The starting design is a helical minibinder of 77 residues that lays its first helix across the target, with its third helix touching alongside. The target is a TusA family sulfurtransferase from Thiomicrospira.

Target sequence: MFEVDLRGLVCPMPLIRLKKVLVEQRDVAEFKLLLSDRGALKDVPAFCHQAGLDAEVSKDEETLIIWVKRRQNTIEQDKI

Starting design: SMSPRELRIRMINVATDVAFGKEGEKPNPAEAKKRFARILSFGQLRLFKDFIRRYMPEYAEELLRIVDAVEAEKANN

In silico complex, binder last:
């Protein structure tokens, strides 16, 4: 698990920083994003969907958290 | 047609793929030019240049050179 502190950043900087971390940390399967910009609640999941990543939004007290996980394609899902 | 959010995210994706690489591979300039031209209309290129200058200044020389080439091609067609 890799923690990425994006608090204090506003759109589009959380996505630009996330993309750089994803490229730099290729061996990491799961990322914990710490966010303060509520706009990221829509932008990060939308980015993840286009990039083939899983995103799960959560909240820890006052901190917005998005868990981003690298996805594996399944052959059976191709039929559906 | 692409929503404003979808366009913004695609601009982020295509700029960062060229600047940072994707899976350890940066596209060559000709490939990058094709990607920019496919995703962005002539009218959107000015917005894309402003985006690059504001949010990715350390990559602006590399990225803007490619965008200028796309703009020149679209202006000739």

Along the binder's first helix, R5 and R8 form salt bridges with target D43, I9 and N13 meet target F47, and D17 pairs with target K19. Binder I12, F20, F51 and Y55 cover parts of the target stretch from P12 to V23. All structures and changes in binding described here come from computation, with nothing measured in a laboratory.

## Y55R

Binder Y55, in the third helix, rests against target P12 and M13. What happens when arginine takes its place?

The mutant is predicted to bind more weakly than the starting design. R55 keeps target P12 and hydrogen bonds to the backbone of target C11, but loses M13. The new bond probably does not make up for removing a ring from this nonpolar patch.

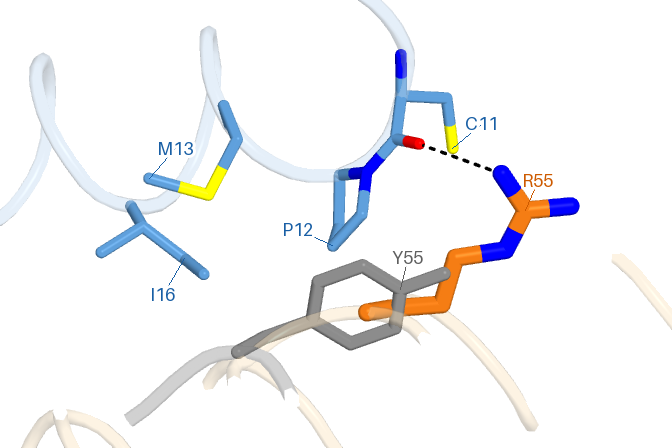
Y55R is shown with the old side chain in gray, the new one in orange, and target C11, P12, M13 and I16 in blue. The close-ups each come from a single predicted structure, whose polar contacts are dashed; the text goes by what most predictions agree on, which may be fewer bonds.

## F20Q

At the end of the first helix, binder F20 lies against target I16, K19, K20 and V23. How does glutamine fare here?

Predicted binding is weaker. Q20 touches target K20 and hydrogen bonds to its backbone, but gives up the other neighbors. The site seems to prefer a ring that can cover both nonpolar residues and the carbon stems of the lysines.

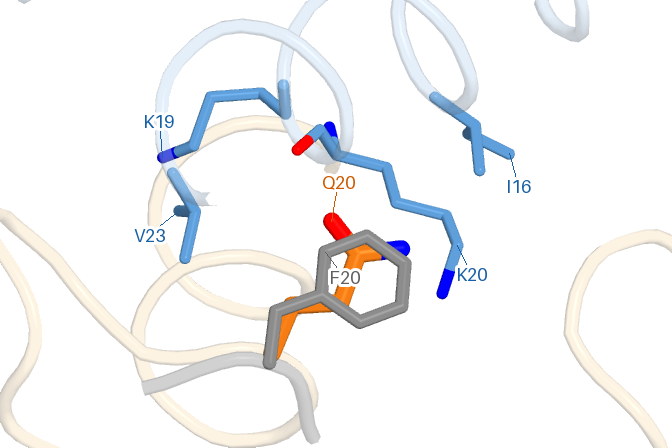
F20Q is shown beside target I16, K19, K20 and V23.

## M56D

Binder M56 sits in a loop and only grazes target I16. What does an aspartate do in its place?

It brings a large predicted loss, and the binder can no longer be placed reliably on the target. So faint a contact hardly explains this, though a charge beside nonpolar target I16 may be costly, or the methionine may support the binder's own fold.

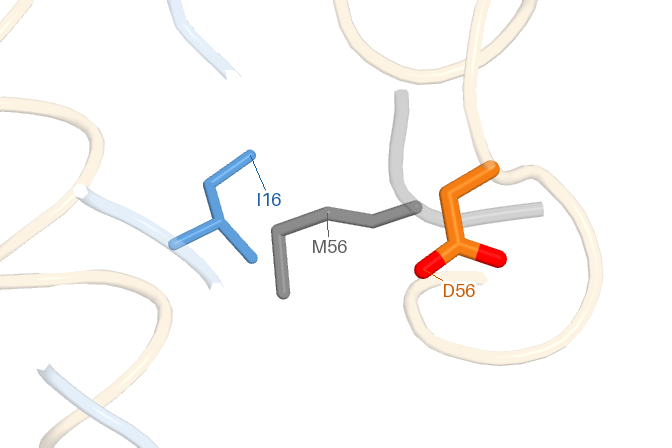
M56D is overlaid on the earlier pose, near target I16.

## F20K

The ring of binder F20 spans target I16, K19, K20 and V23. How does lysine, with its long stem and charged tip, compare?

This mutant is predicted to bind far more weakly, and no dependable arrangement of the complex emerges. Like glutamine, lysine removes the ring, and it probably adds repulsion from target K19 and K20.

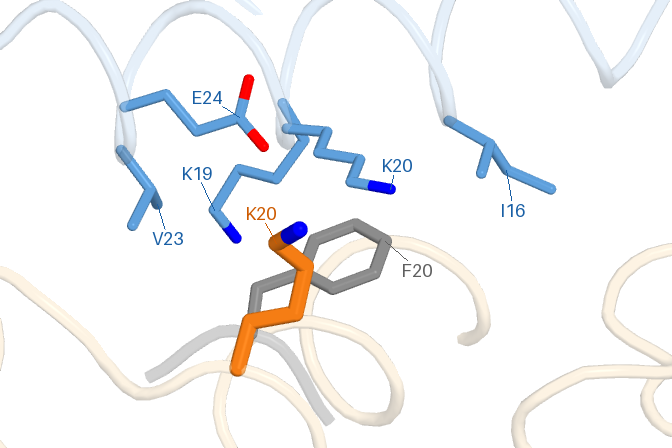
F20K is overlaid on the earlier pose, with target I16, K19, K20, V23 and E24.

## R10S

Binder R10, on the first helix, just brushes target Q50. Does shortening it to serine matter?

Predicted binding is essentially unchanged, so the starting design remains the current lead. S10 has the same marginal contact with target Q50, which suggests that this position contributes little to the interface.

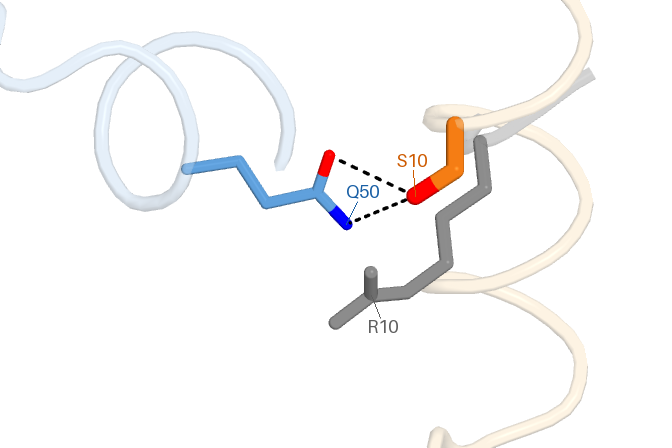
R10S is shown near target Q50.

## I12T and G21A

Binder I12, in the first helix, contacts target P12, L15 and I16, while loop residue G21 skims target V23. What follows when they become threonine and alanine?

The pair gives a predicted gain and becomes the current lead. T12 keeps target L15 and I16 but leaves P12, and A21 has no lasting target contact. Elsewhere, binder E25 forms a salt bridge with target R26, and binder T16 reaches target I16. Alanine may steady the loop, but neither substitution can be credited alone.

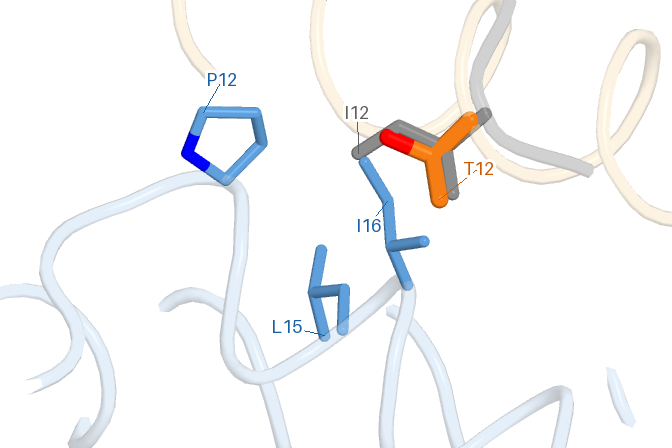
I12T is shown with target P12, L15 and I16.

## F20A and F51M

In the current lead, binder F20 touches target I16, K19 and K20, and F51 in the third helix touches target P12. What if these rings become alanine and methionine, respectively?

Predicted binding is much weaker, and the binder's placement becomes uncertain. Losing the ring at position 20 is a plausible cause given the earlier mutants, although F51M may contribute too.

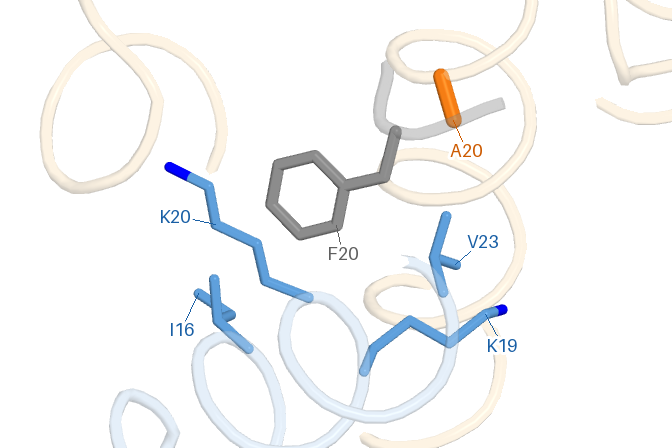
F20A is overlaid on the earlier pose, beside target I16, K19, K20 and V23.

## F20W

Tryptophan offers a larger ring where binder F20 meets target I16, K19 and K20. How does the site respond?

The result is a predicted loss. W20 touches the same residues, while binder T16 loses target I16 and binder Y55 gains it. These contacts give no clear explanation, but the extra bulk may disturb the fit around the ring.

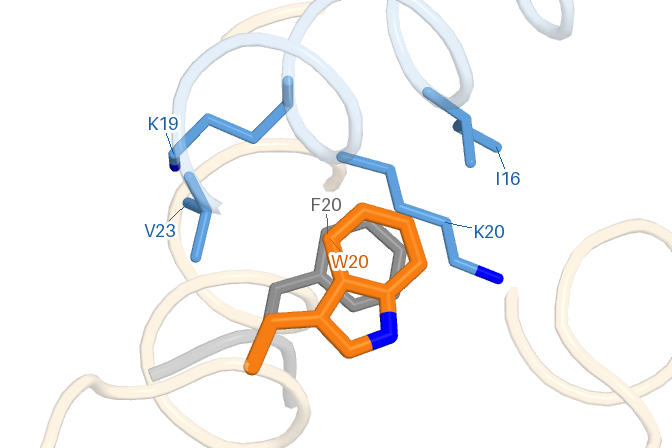
F20W is shown among target I16, K19, K20 and V23.

## F20E and M56N

Binder F20 lies along target I16, K19 and K20, and binder M56 now also leans on target I16. What comes of placing glutamate near those lysines and asparagine in the loop?

The mutant is predicted to bind far more weakly, with no trustworthy model of the complex. Both substitutions take nonpolar cover away from target I16, which may outweigh any attraction to the lysines. Their separate effects are unknown.

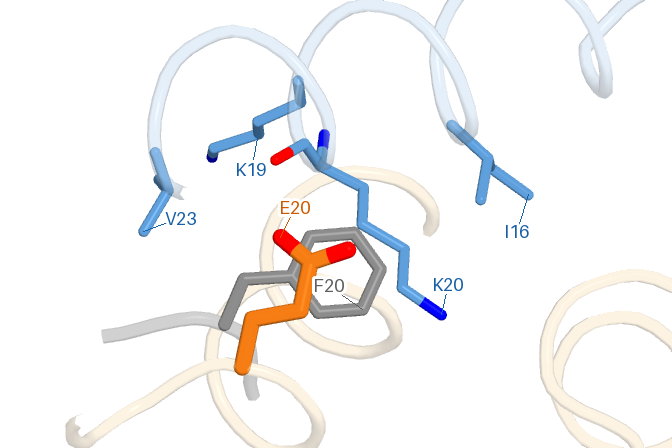
F20E is shown with target I16, K19, K20 and V23.

## R5A and T12E

Binder R5 lies against target K42 and forms a salt bridge with target D43, while binder T12 meets target L15 and I16. How does the design do with alanine at 5 and glutamate at 12?

There is a large predicted loss, and the binding arrangement is left in doubt. Removing a salt bridge could be responsible, as could pushing a charge against nonpolar side chains, or both.

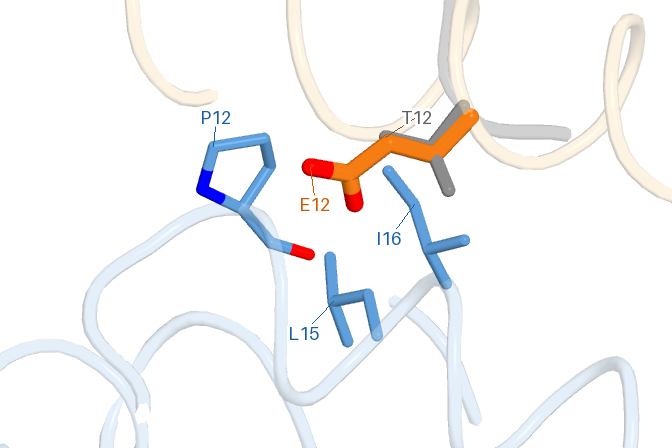
T12E is overlaid on the earlier pose, next to target P12, L15 and I16.

## N13L

Midway along the first helix, binder N13 touches target F47 and hydrogen bonds to target Q50. What is the effect of leucine, similar in size but nonpolar?

The mutant is predicted to bind more tightly, and N13L joins the current lead. L13 sits against both target F47 and Q50. A nonpolar partner for the target's ring appears to be worth more than the hydrogen bond, which water can readily replace at a surface.

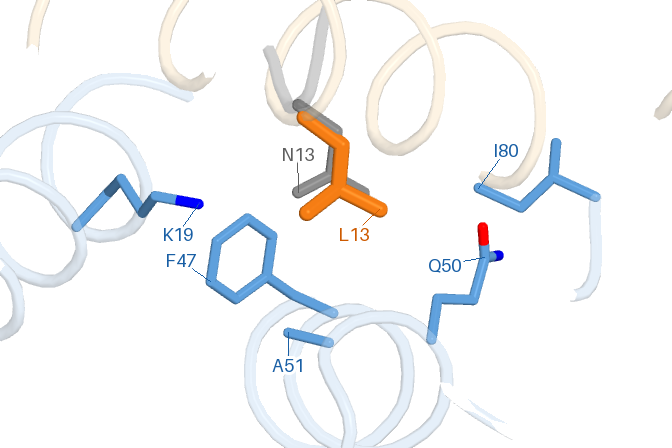
N13L is shown with target K19, F47, Q50, A51 and I80.

## R5Y

Binder R5 pairs with target D43, but also lies against the like charge of target K42. How does an uncharged tyrosine change the balance?

Predicted binding weakens. Y5 contacts target K42, D43 and A46 and hydrogen bonds to the K42 backbone, but the salt bridge is gone. Arginine's attraction to target D43 may outweigh its repulsion from the lysine.

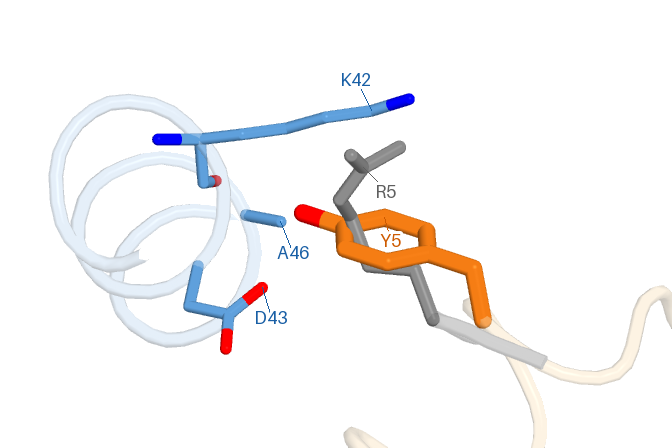
R5Y is shown beside target K42, D43 and A46.

## R8W

One helical turn along, binder R8 touches target P12 and forms its own salt bridge with target D43. What does tryptophan do here?

This mutant is predicted to bind more weakly. W8 spreads over target C11, P12, L15 and D43, so touching more residues is no guarantee of a gain. The rigid, bulky ring may fit poorly beside the aspartate while offering it no partner charge.

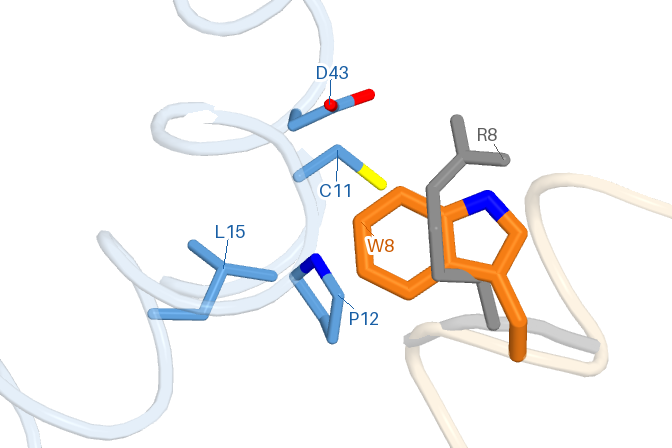
R8W is shown with target C11, P12, L15 and D43.

## R5E and F20Q

Near opposite ends of the first helix, binder R5 meets target K42 and D43, and binder F20 meets target I16, K19 and K20. What happens with glutamate at 5 and glutamine at 20?

Predicted binding falls sharply, and the binder finds no convincing position. F20Q alone gives a smaller predicted loss in the starting design, so glutamate may add to the damage by repelling target D43.

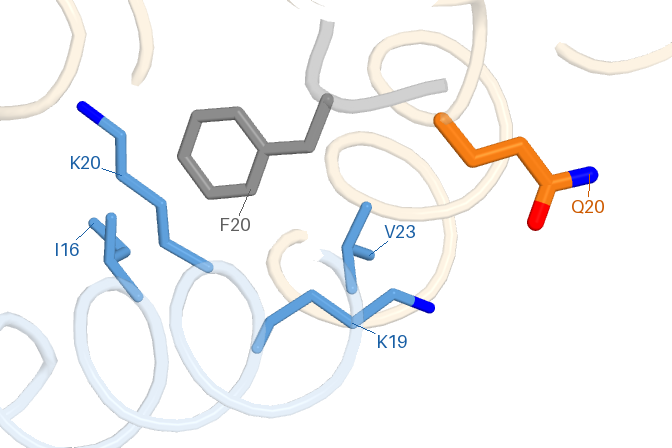
F20Q is overlaid on the earlier pose, with target I16, K19, K20 and V23.

## K33M

Binder K33, in the second helix, makes no consistent contact with the target. What does a change to methionine bring?

It brings a predicted gain, and K33M is carried into the current lead. M33 also stays off the target, while binder E25 settles against target R26 and binder R8 leaves target P12. Direct contacts do not explain the gain, which may reflect a shift within the binder.

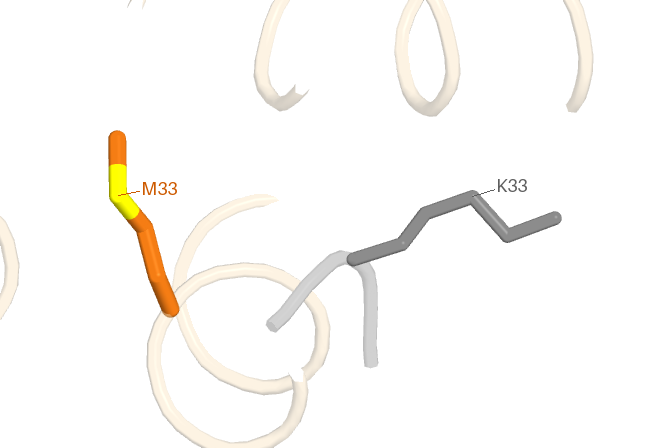
K33M is shown with the old binder overlaid on the new pose and no target residue near enough to draw.

## R8M

Binder R8 now engages the target only through its salt bridge with D43. How does methionine compare?

Predicted binding stays about level, and the current lead keeps arginine. M8 touches target P12, L15 and D43, and binder L13 reaches target A51. Nonpolar contact seems to offset the lost salt bridge, perhaps because flexible methionine adapts where tryptophan cannot.

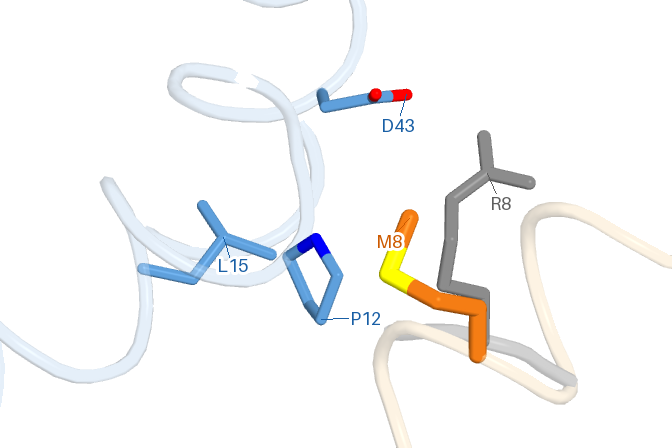
R8M is shown near target P12, L15 and D43.

## D17Q

Binder D17, in the first helix, forms a salt bridge with target K19. What if neutral glutamine replaces it?

The mutant is predicted to bind about as tightly as the current lead and is not kept. Q17 makes only glancing contact with target K19, suggesting that this salt bridge adds little overall.

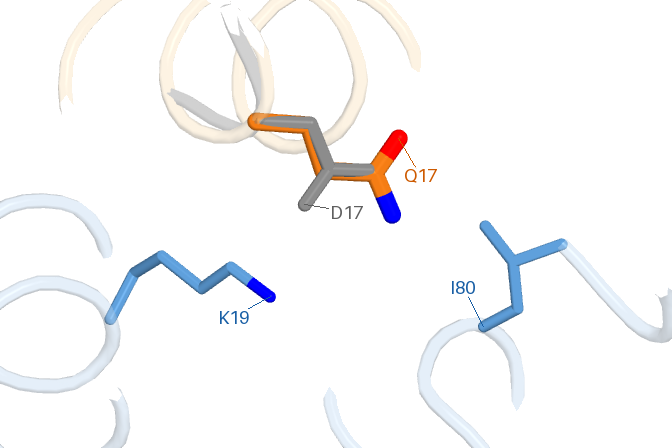
D17Q is shown with target K19 and I80.

## What this target wants

The best design carries I12T, G21A, N13L and K33M, and is predicted to bind far more tightly than the starting design, with a confidently modelled interface.

Final design: SMSPRELRIRMTLVATDVAFAKEGEKPNPAEAMKRFARILSFGQLRLFKDFIRRYMPEYAEELLRIVDAVEAEKANN

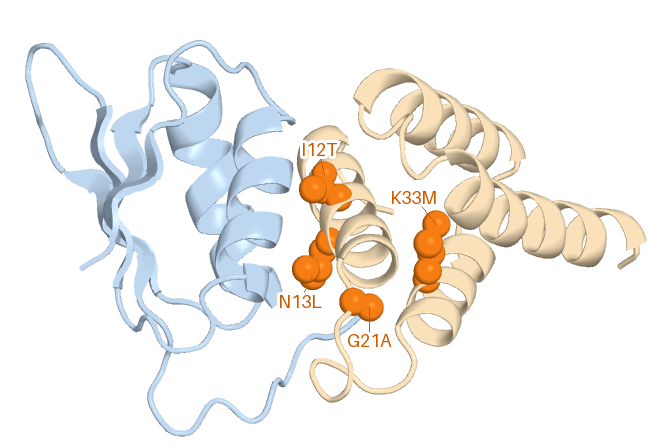
The whole final complex is shown with the target in pale blue, the binder in pale orange, and side chains that differ from the start as orange spheres.

The predictions favor a largely nonpolar face on the binder's first helix: I9 and L13 against target F47 and Q50, T12 against target L15 and F47, and T16 and F20 against target I16 and K19. Leucine is preferred to asparagine at binder position 13, and phenylalanine to every alternative tried at 20. Alongside, binder F51, Y55 and M56 cover the patch formed by target P12, M13 and I16.

At the edges, the predictions favor arginine at binder position 5 and accept arginine or methionine at 8, both near target D43. Binder E25 pairs with target R26, while the charge on binder D17 appears dispensable. Away from the interface, methionine is favored over lysine at 33.

The changes to avoid, by these predictions, are polar or charged residues at binder position 20, arginine at 55, aspartate at 56, tyrosine at 5, and tryptophan at 8 or 20. Glutamate at 5 or 12 is also suspect, though each appears only alongside another substitution.